# Editing a minibinder against a Verrucomicrobiota carboxyltransferase domain-containing protein

Our starting design was a 64-residue minibinder that laid a helix and a strand against its target, a carboxyltransferase domain-containing protein from Verrucomicrobiota.

Target: MQLNVTGAGFLTTIQDFGRVGFRQFGVSSGGALDRHALRIANLLAGNEENTAGLEITHGNVRVRFNDERIICWCGGDYDVQIGTRLIPAGHSTLVSASDDLSISGPRHGCRGWLAISGGINVATVLDSRSTDLRGNFGGLDGRALRDGDIVPLSENSERTNVWIDNLRMERIAQWSAPQT

Starting design: SRLARLLREELERRLRALQRFVRRNPGDSFELPYIEPDTGELLYFRVDPDARIRKFNAAGEEVQ

Modelled complex:
Amino acid sequence: MQLNVTGAGFLTTIQDFGRVGFRQFGVSSGGALDRHALRIANLLAGNEENTAGLEITHGNVRVRFNDERIICWCGGDYDVQIGTRLIPAGHSTLVSASDDLSISGPRHGCRGWLAISGGINVATVLDSRSTDLRGNFGGLDGRALRDGDIVPLSENSERTNVWIDNLRMERIAQWSAPQT
Amino acid sequence: SRLARLLREELERRLRALQRFVRRNPGDSFELPYIEPDTGELLYFRVDPDARIRKFNAAGEEVQ
Repeated sequence: MQLNVTGAGFLTTIQDFGRVGFRQFGVSSGGALDRHALRIANLLAGNEENTAGLEITHGNVRVRFNDERIICWCGGDYDVQIGTRLIPAGHSTLVSASDDLSISGPRHGCRGWLAISGGINVATVLDSRSTDLRGNFGGLDGRALRDGDIVPLSENSERTNVWIDNLRMERIAQWSAPQT
Repeated sequence: SRLARLLREELERRLRALQRFVRRNPGDSFELPYIEPDTGELLYFRVDPDARIRKFNAAGEEVQ
């Protein structure tokens, strides 16, 4: 299970809440600049609050998943889309393997946070999956994402898959009931 | 059925997590969409800032 980075944007890193209790060893805590935004996005994606996600500083970010995922994003005033469909901040959204998720902007604010059901499954380093750019460790090889990167995801749990199946029924129902 | 039970348990888990969050951080409401497995009816469960849960149909009407 994986996330494919077809466009990495200006500065996109893997972050959780960072490394508590390592400052005495010269290690900064790091983590998401806005833990509250990441926390909300995680809860609405069905994750534990401290699950690793993406921190985005300016677009244009484009990603695909190789399976179905629930996502949620929070933060600055970004334009997040699947095709032409706009995805509001704070909305749990089903993303299919055929979908391109694009993130552009922001118009206002600085950073955005994207949570993905199951979470990003890179190695923990000093109890965190966060990227430390200065130290060149954590996240994906201690660096910002690049175009063409493949980021591992944890499996969706059975309960998450049942929830995904339920949300898929919503998409089918919307298509079966034409509106003016 | 087993899948319907798991779905209801996951709905409850998500609602409880949102309730815990809003109790610590009152301000906004949060909604979860849900399709009733027996009827196919689209519902929205809303967790309000006071941690109350209300249920709405697709027309936006509160239901029991």

The binder's first helix ran across two target helices, one bearing R159, V162 and W163, the other H36, I40 and L43. Its first strand reached the target's N166 and L167. Every structure and binding outcome here was computed, not measured.

## E10→D

We begin in the binder's helix, where E10 lay against the target's R159 and W163. With E10→D, the predicted grip loosened greatly, and no reliable pose emerged. Aspartate keeps the charge but is one carbon shorter, so reach may have mattered.

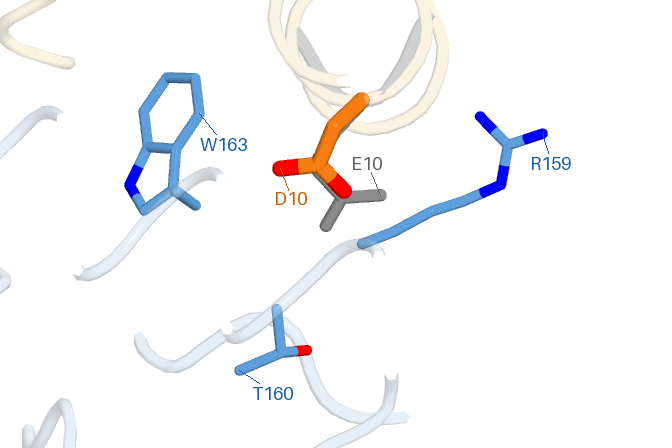
E10→D, overlaid on the earlier pose near target R159 and W163, with the old side chain gray, the new orange and target residues blue. Only one of the repeated predictions is pictured each time, with dashes for its possible hydrogen bonds; the description keeps to bonds found in a majority of the models.

## L11→W

Next door, the binder's L11 also touched target W163. If tested, L11→W would be expected to fall far behind the working design, still our starting sequence. Its placement was uncertain; perhaps the large indole could not fit where leucine had.

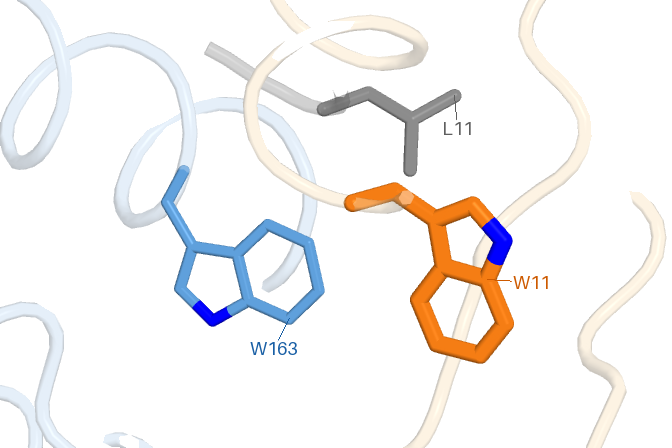
L11→W beside target W163.

## L3→R and L7→A

The binder's L3 only grazed target V162, while L7 rested on V162, W163 and N166. Carrying L3→R and L7→A, the binder was predicted to attach more firmly, and this became the working design.

R3 found no steady partner, and A7 kept only N166. Binder Y34 moved from W163 to N166, L11 left W163, and R2 lost its salt bridge to target E158. These contacts do not explain the gain, and neither edit can be credited alone.

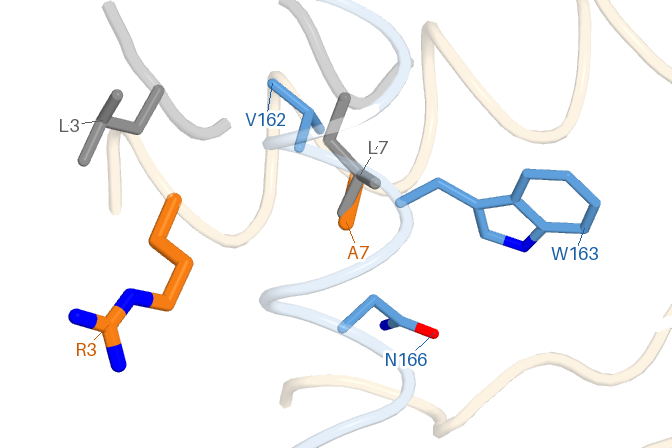
L3→R and L7→A near target V162, W163 and N166.

## L32→F

On the binder's first strand, L32 leaned on target W163. L32→F sharply reduced predicted binding and left no trustworthy pose. A rigid ring may have crowded a space suited to leucine.

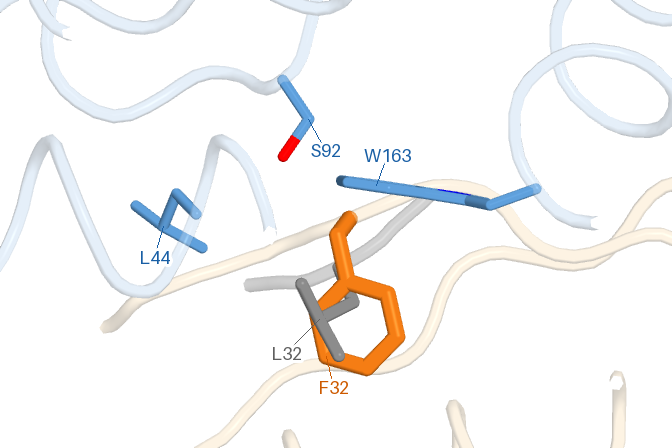
L32→F among target L44, S92 and W163.

## R24→A

At the end of the binder's helix, R24 formed a salt bridge with target E49. R24→A rendered the binder less sticky in the prediction. Alanine made no lasting contact, and although binder E10 and L11 picked up W163, the missing charge pair probably cost more.

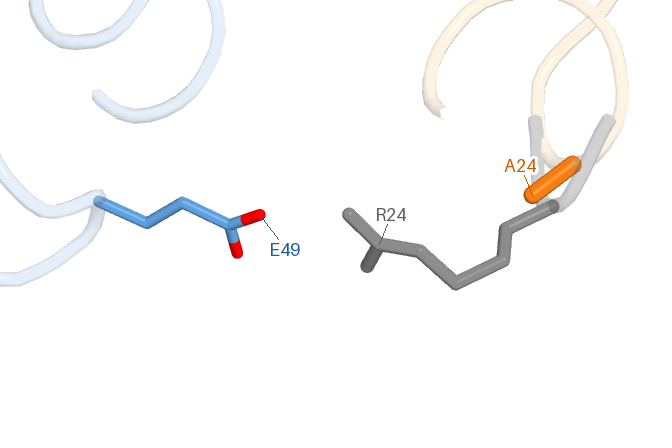
R24→A opposite target E49.

## E10→D and R14→F

Here the binder's E10 touched target R159, and R14 lay on W163. With E10→D and R14→F, the modelled grip weakened drastically, with no dependable pose. E10→D had already done that alone, so we learned little about the phenylalanine.

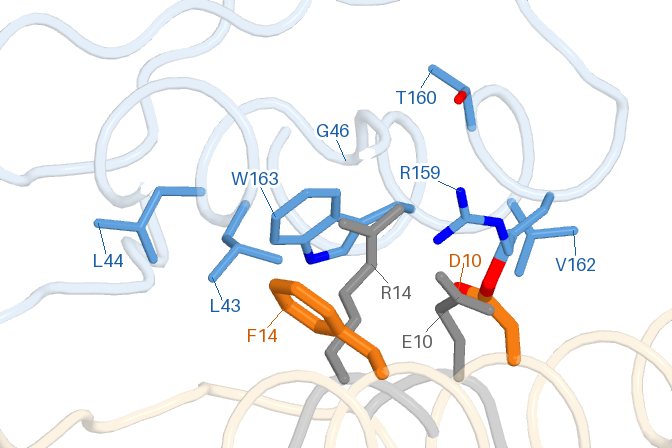
E10→D and R14→F near target L43, R159 and W163.

## Y34→K

Back on the strand, the binder's Y34 sat against target N166. Y34→K was predicted to finish well behind the working design, and could not be placed with confidence. A flexible, charged lysine may have been a poor substitute for a broad aromatic surface.

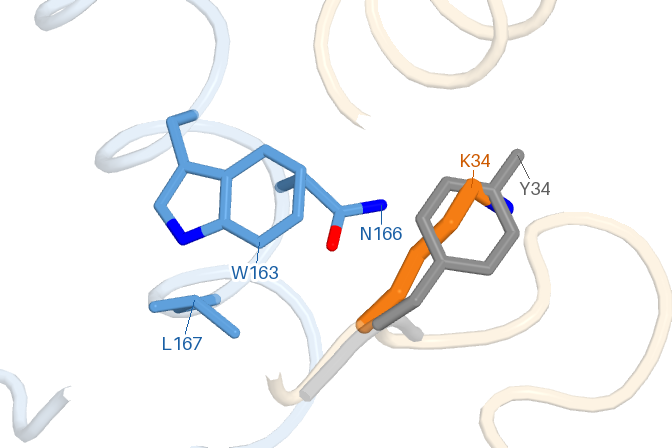
Y34→K near target W163, N166 and L167.

## E12→P and F45→Y

Neither E12, in the binder's helix, nor F45, in its second strand, touched the target steadily. With E12→P and F45→Y, the binder was expected to hold on more firmly, so we carried both forward.

The new residues stayed off the target too, but the pose shifted. Binder R2 regained its salt bridge to E158, L6 met E158, and E10 met W163, while A7 left N166 and L18 left target L44. Proline can bend a helix and may have reseated this one, though the edits were never separated.

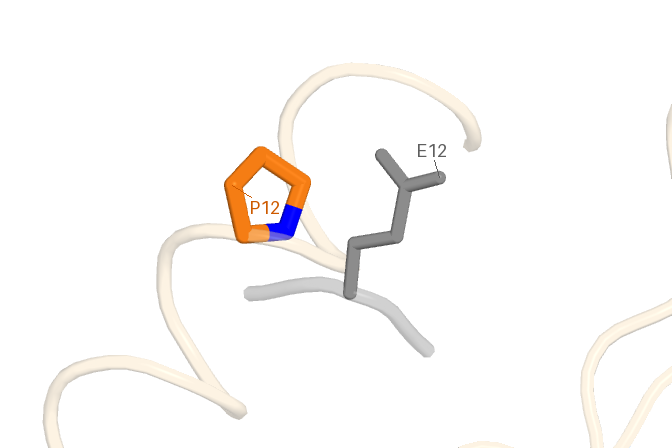
E12→P, with no target residue close enough to draw.

## Y44→H

The binder's Y44, also in the second strand, had no steady target partner. Y44→H boosted predicted binding and joined the working design. Histidine made no steady contact either, so the interface offers no explanation.

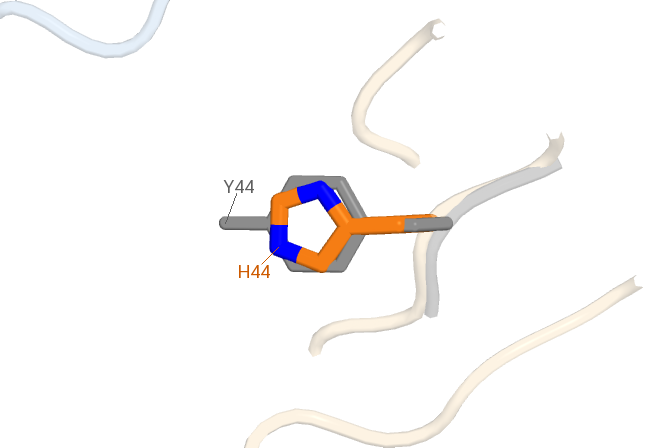
Y44→H, with no target residue near enough to show.

## F30→Y and I35→F

The binder's F30 nestled against target L44 and W175, while I35 touched R171 and made a backbone hydrogen bond to N166. Together, F30→Y and I35→F left the binder far less sticky by computation, without a credible pose. A hydroxyl in a greasy spot, or extra bulk at position 35, could have been responsible.

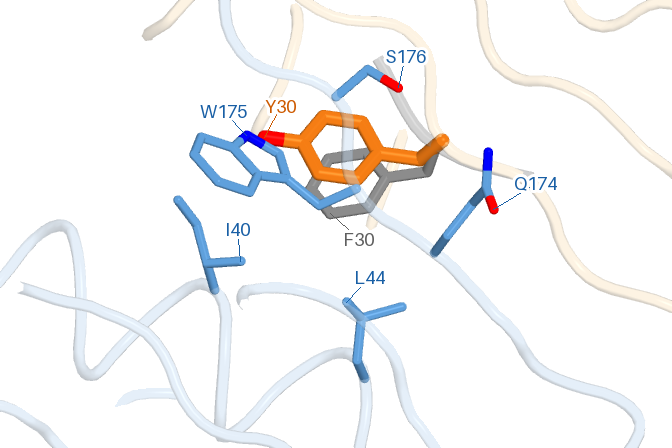
F30→Y, overlaid on the earlier pose near target I40, L44 and W175.

## R14→Y and F21→R

The binder's R14 rested on target W163, and F21 sat among H36, R39, I40 and L43. With R14→Y and F21→R, the predicted grip slackened severely, and the pose was unresolved. Arginine at 21 would put positive charge on a largely hydrophobic patch beside R39, a plausible cause, though the tyrosine may have contributed.

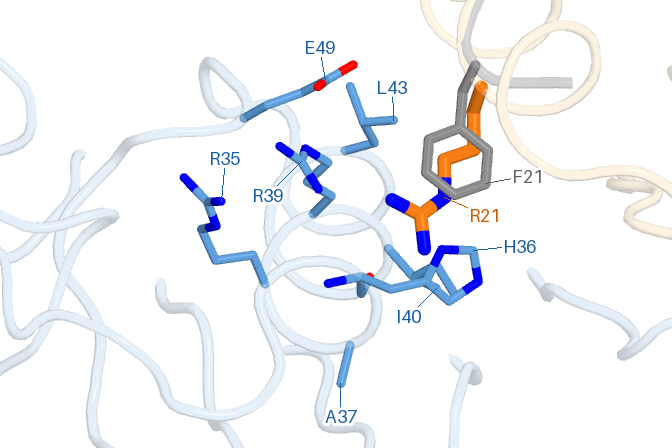
F21→R, overlaid on the earlier pose among target H36, R39, I40 and L43.

## R24→E and P33→A

The binder's R24 paired with target E49 but also lay near the positive R39. Its P33 fitted against N166, L167 and R171 through A173. R24→E with P33→A was expected to trail the working design.

E24 traded partners, bridging to R39 while facing the like charge of E49. A33 made backbone hydrogen bonds to N166 and I172 but gave up L167, R171 and A173. Losing the E49 pairing fits the R24→A result, though reduced packing at 33 may also have mattered.

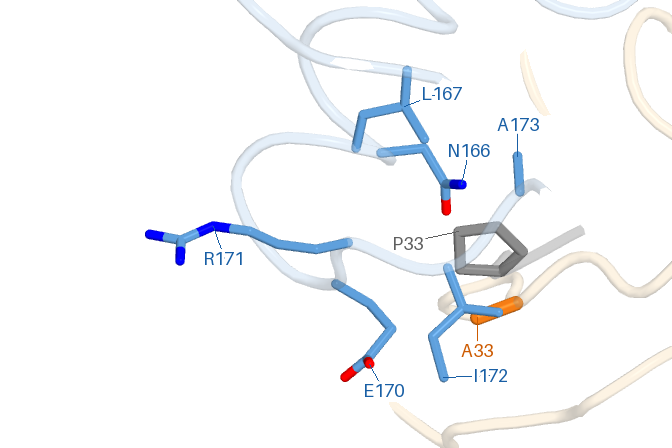
P33→A beside target N166, L167 and E170 through A173.

## L11→V and R13→A

The binder's L11 touched target W163, and R13 lay against R159 despite their shared charge. Carrying L11→V and R13→A, the binder was predicted to attach much less firmly.

V11 still reached W163, while A13 lost contact. Binder E10 gained a salt bridge to R159, but it and Y34 both left W163. Thinner packing there, or valine's poor fit in helices, may have outweighed the relief from repulsion.

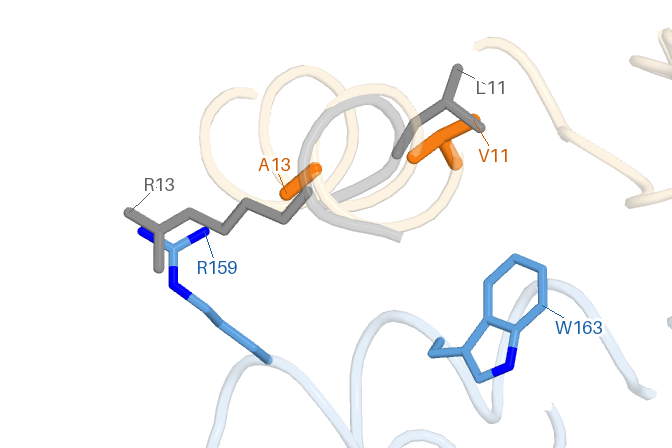
L11→V and R13→A near target R159 and W163.

## Y34→W

By now, the binder's Y34 was back against target W163. Y34→W reduced predicted binding. The new tryptophan kept that contact, but binder E10 and L11 lost theirs, suggesting that the larger ring displaced its neighbours.

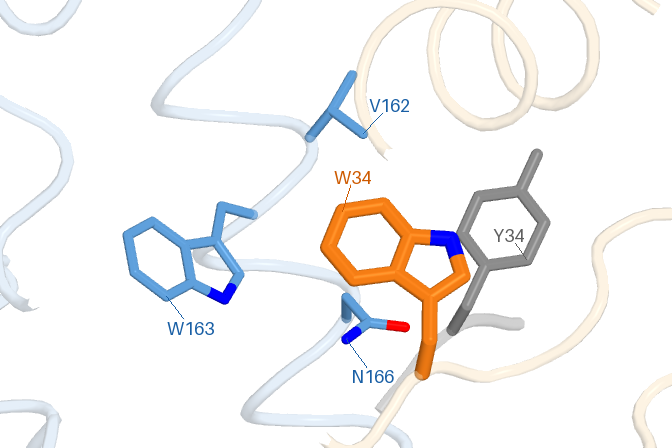
Y34→W near target V162, W163 and N166.

## D28→N

In the loop after the binder's helix, D28 hydrogen-bonded to target H36 and W175 and lay against W175 and P178. D28→N made the modelled binder about as sticky as before, and we kept aspartate. Asparagine retained the W175 hydrogen bond and the P178 contact, so the charge and the H36 bond seemed dispensable.

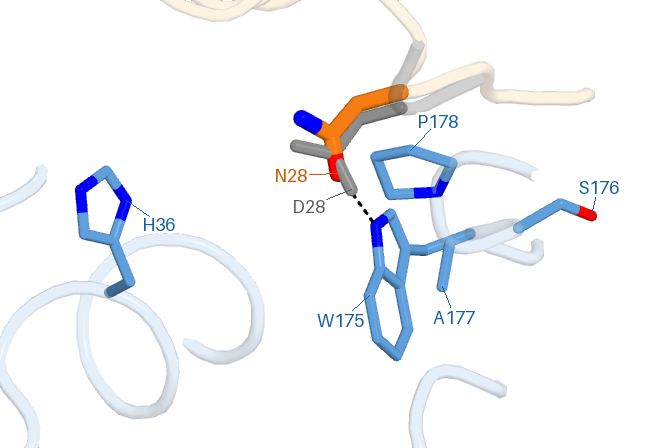
D28→N near target H36, W175 and P178.

## R3→K and R14→Y

The binder's R3 now touched target V162 and formed a salt bridge with D165, while R14 still lay on W163. With R3→K and R14→Y, the predicted grip loosened markedly.

K3 kept the salt bridge but lost V162. Y14 retained W163 and added packing and a hydrogen bond with L43. However, binder L6 left V162 and L11 left W163, so weaker packing along that target helix may explain the drop, which cannot be pinned on either edit.

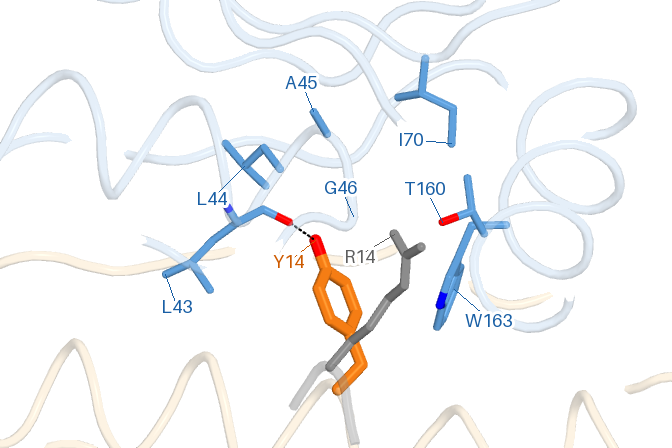
R14→Y among target L43, L44 and W163.

## What this target wants from a binder

The best design carried L3→R, L7→A, E12→P, Y44→H and F45→Y. It was predicted to bind far better than the start, with a confidently modelled interface.

Final design: SRRARLAREELPRRLRALQRFVRRNPGDSFELPYIEPDTGELLHYRVDPDARIRKFNAAGEEVQ

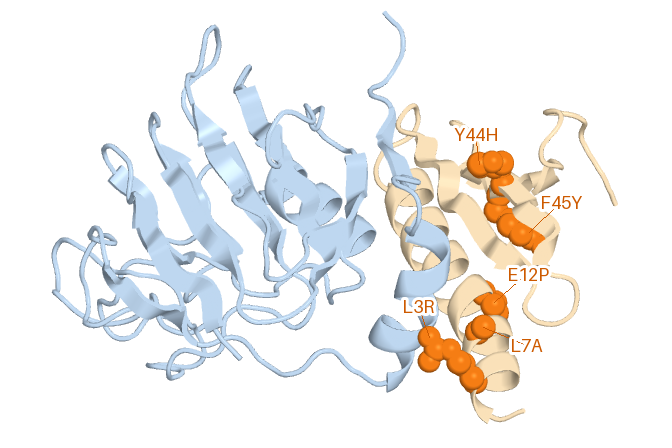
The final complex, with the target pale blue, the binder pale orange and side chains that differ from the start as orange spheres.

The predictions favor a close fit around target W163, with binder glutamate at 10, leucine at 11 and 32, and tyrosine at 34. Bulkier residues at 11, 32 and 34 are best avoided, as are aspartate at 10 and lysine at 34. Arginine at 14 also looks worth keeping, though it was never changed alone.

Elsewhere, the models favor binder arginine at 24, facing target E49. Paired edits suggest, less surely, keeping arginine at 3, phenylalanine at 21 and 30 for the hydrophobic target surface around I40, L43 and L44, and proline at 33 and isoleucine at 35 beside N166 and R171. Position 28 accepted aspartate or asparagine.

Finally, the predicted gains came from variants that trimmed a contact or changed residues off the interface. Added salt bridges and hydrogen bonds did not rescue variants that lost packing on W163.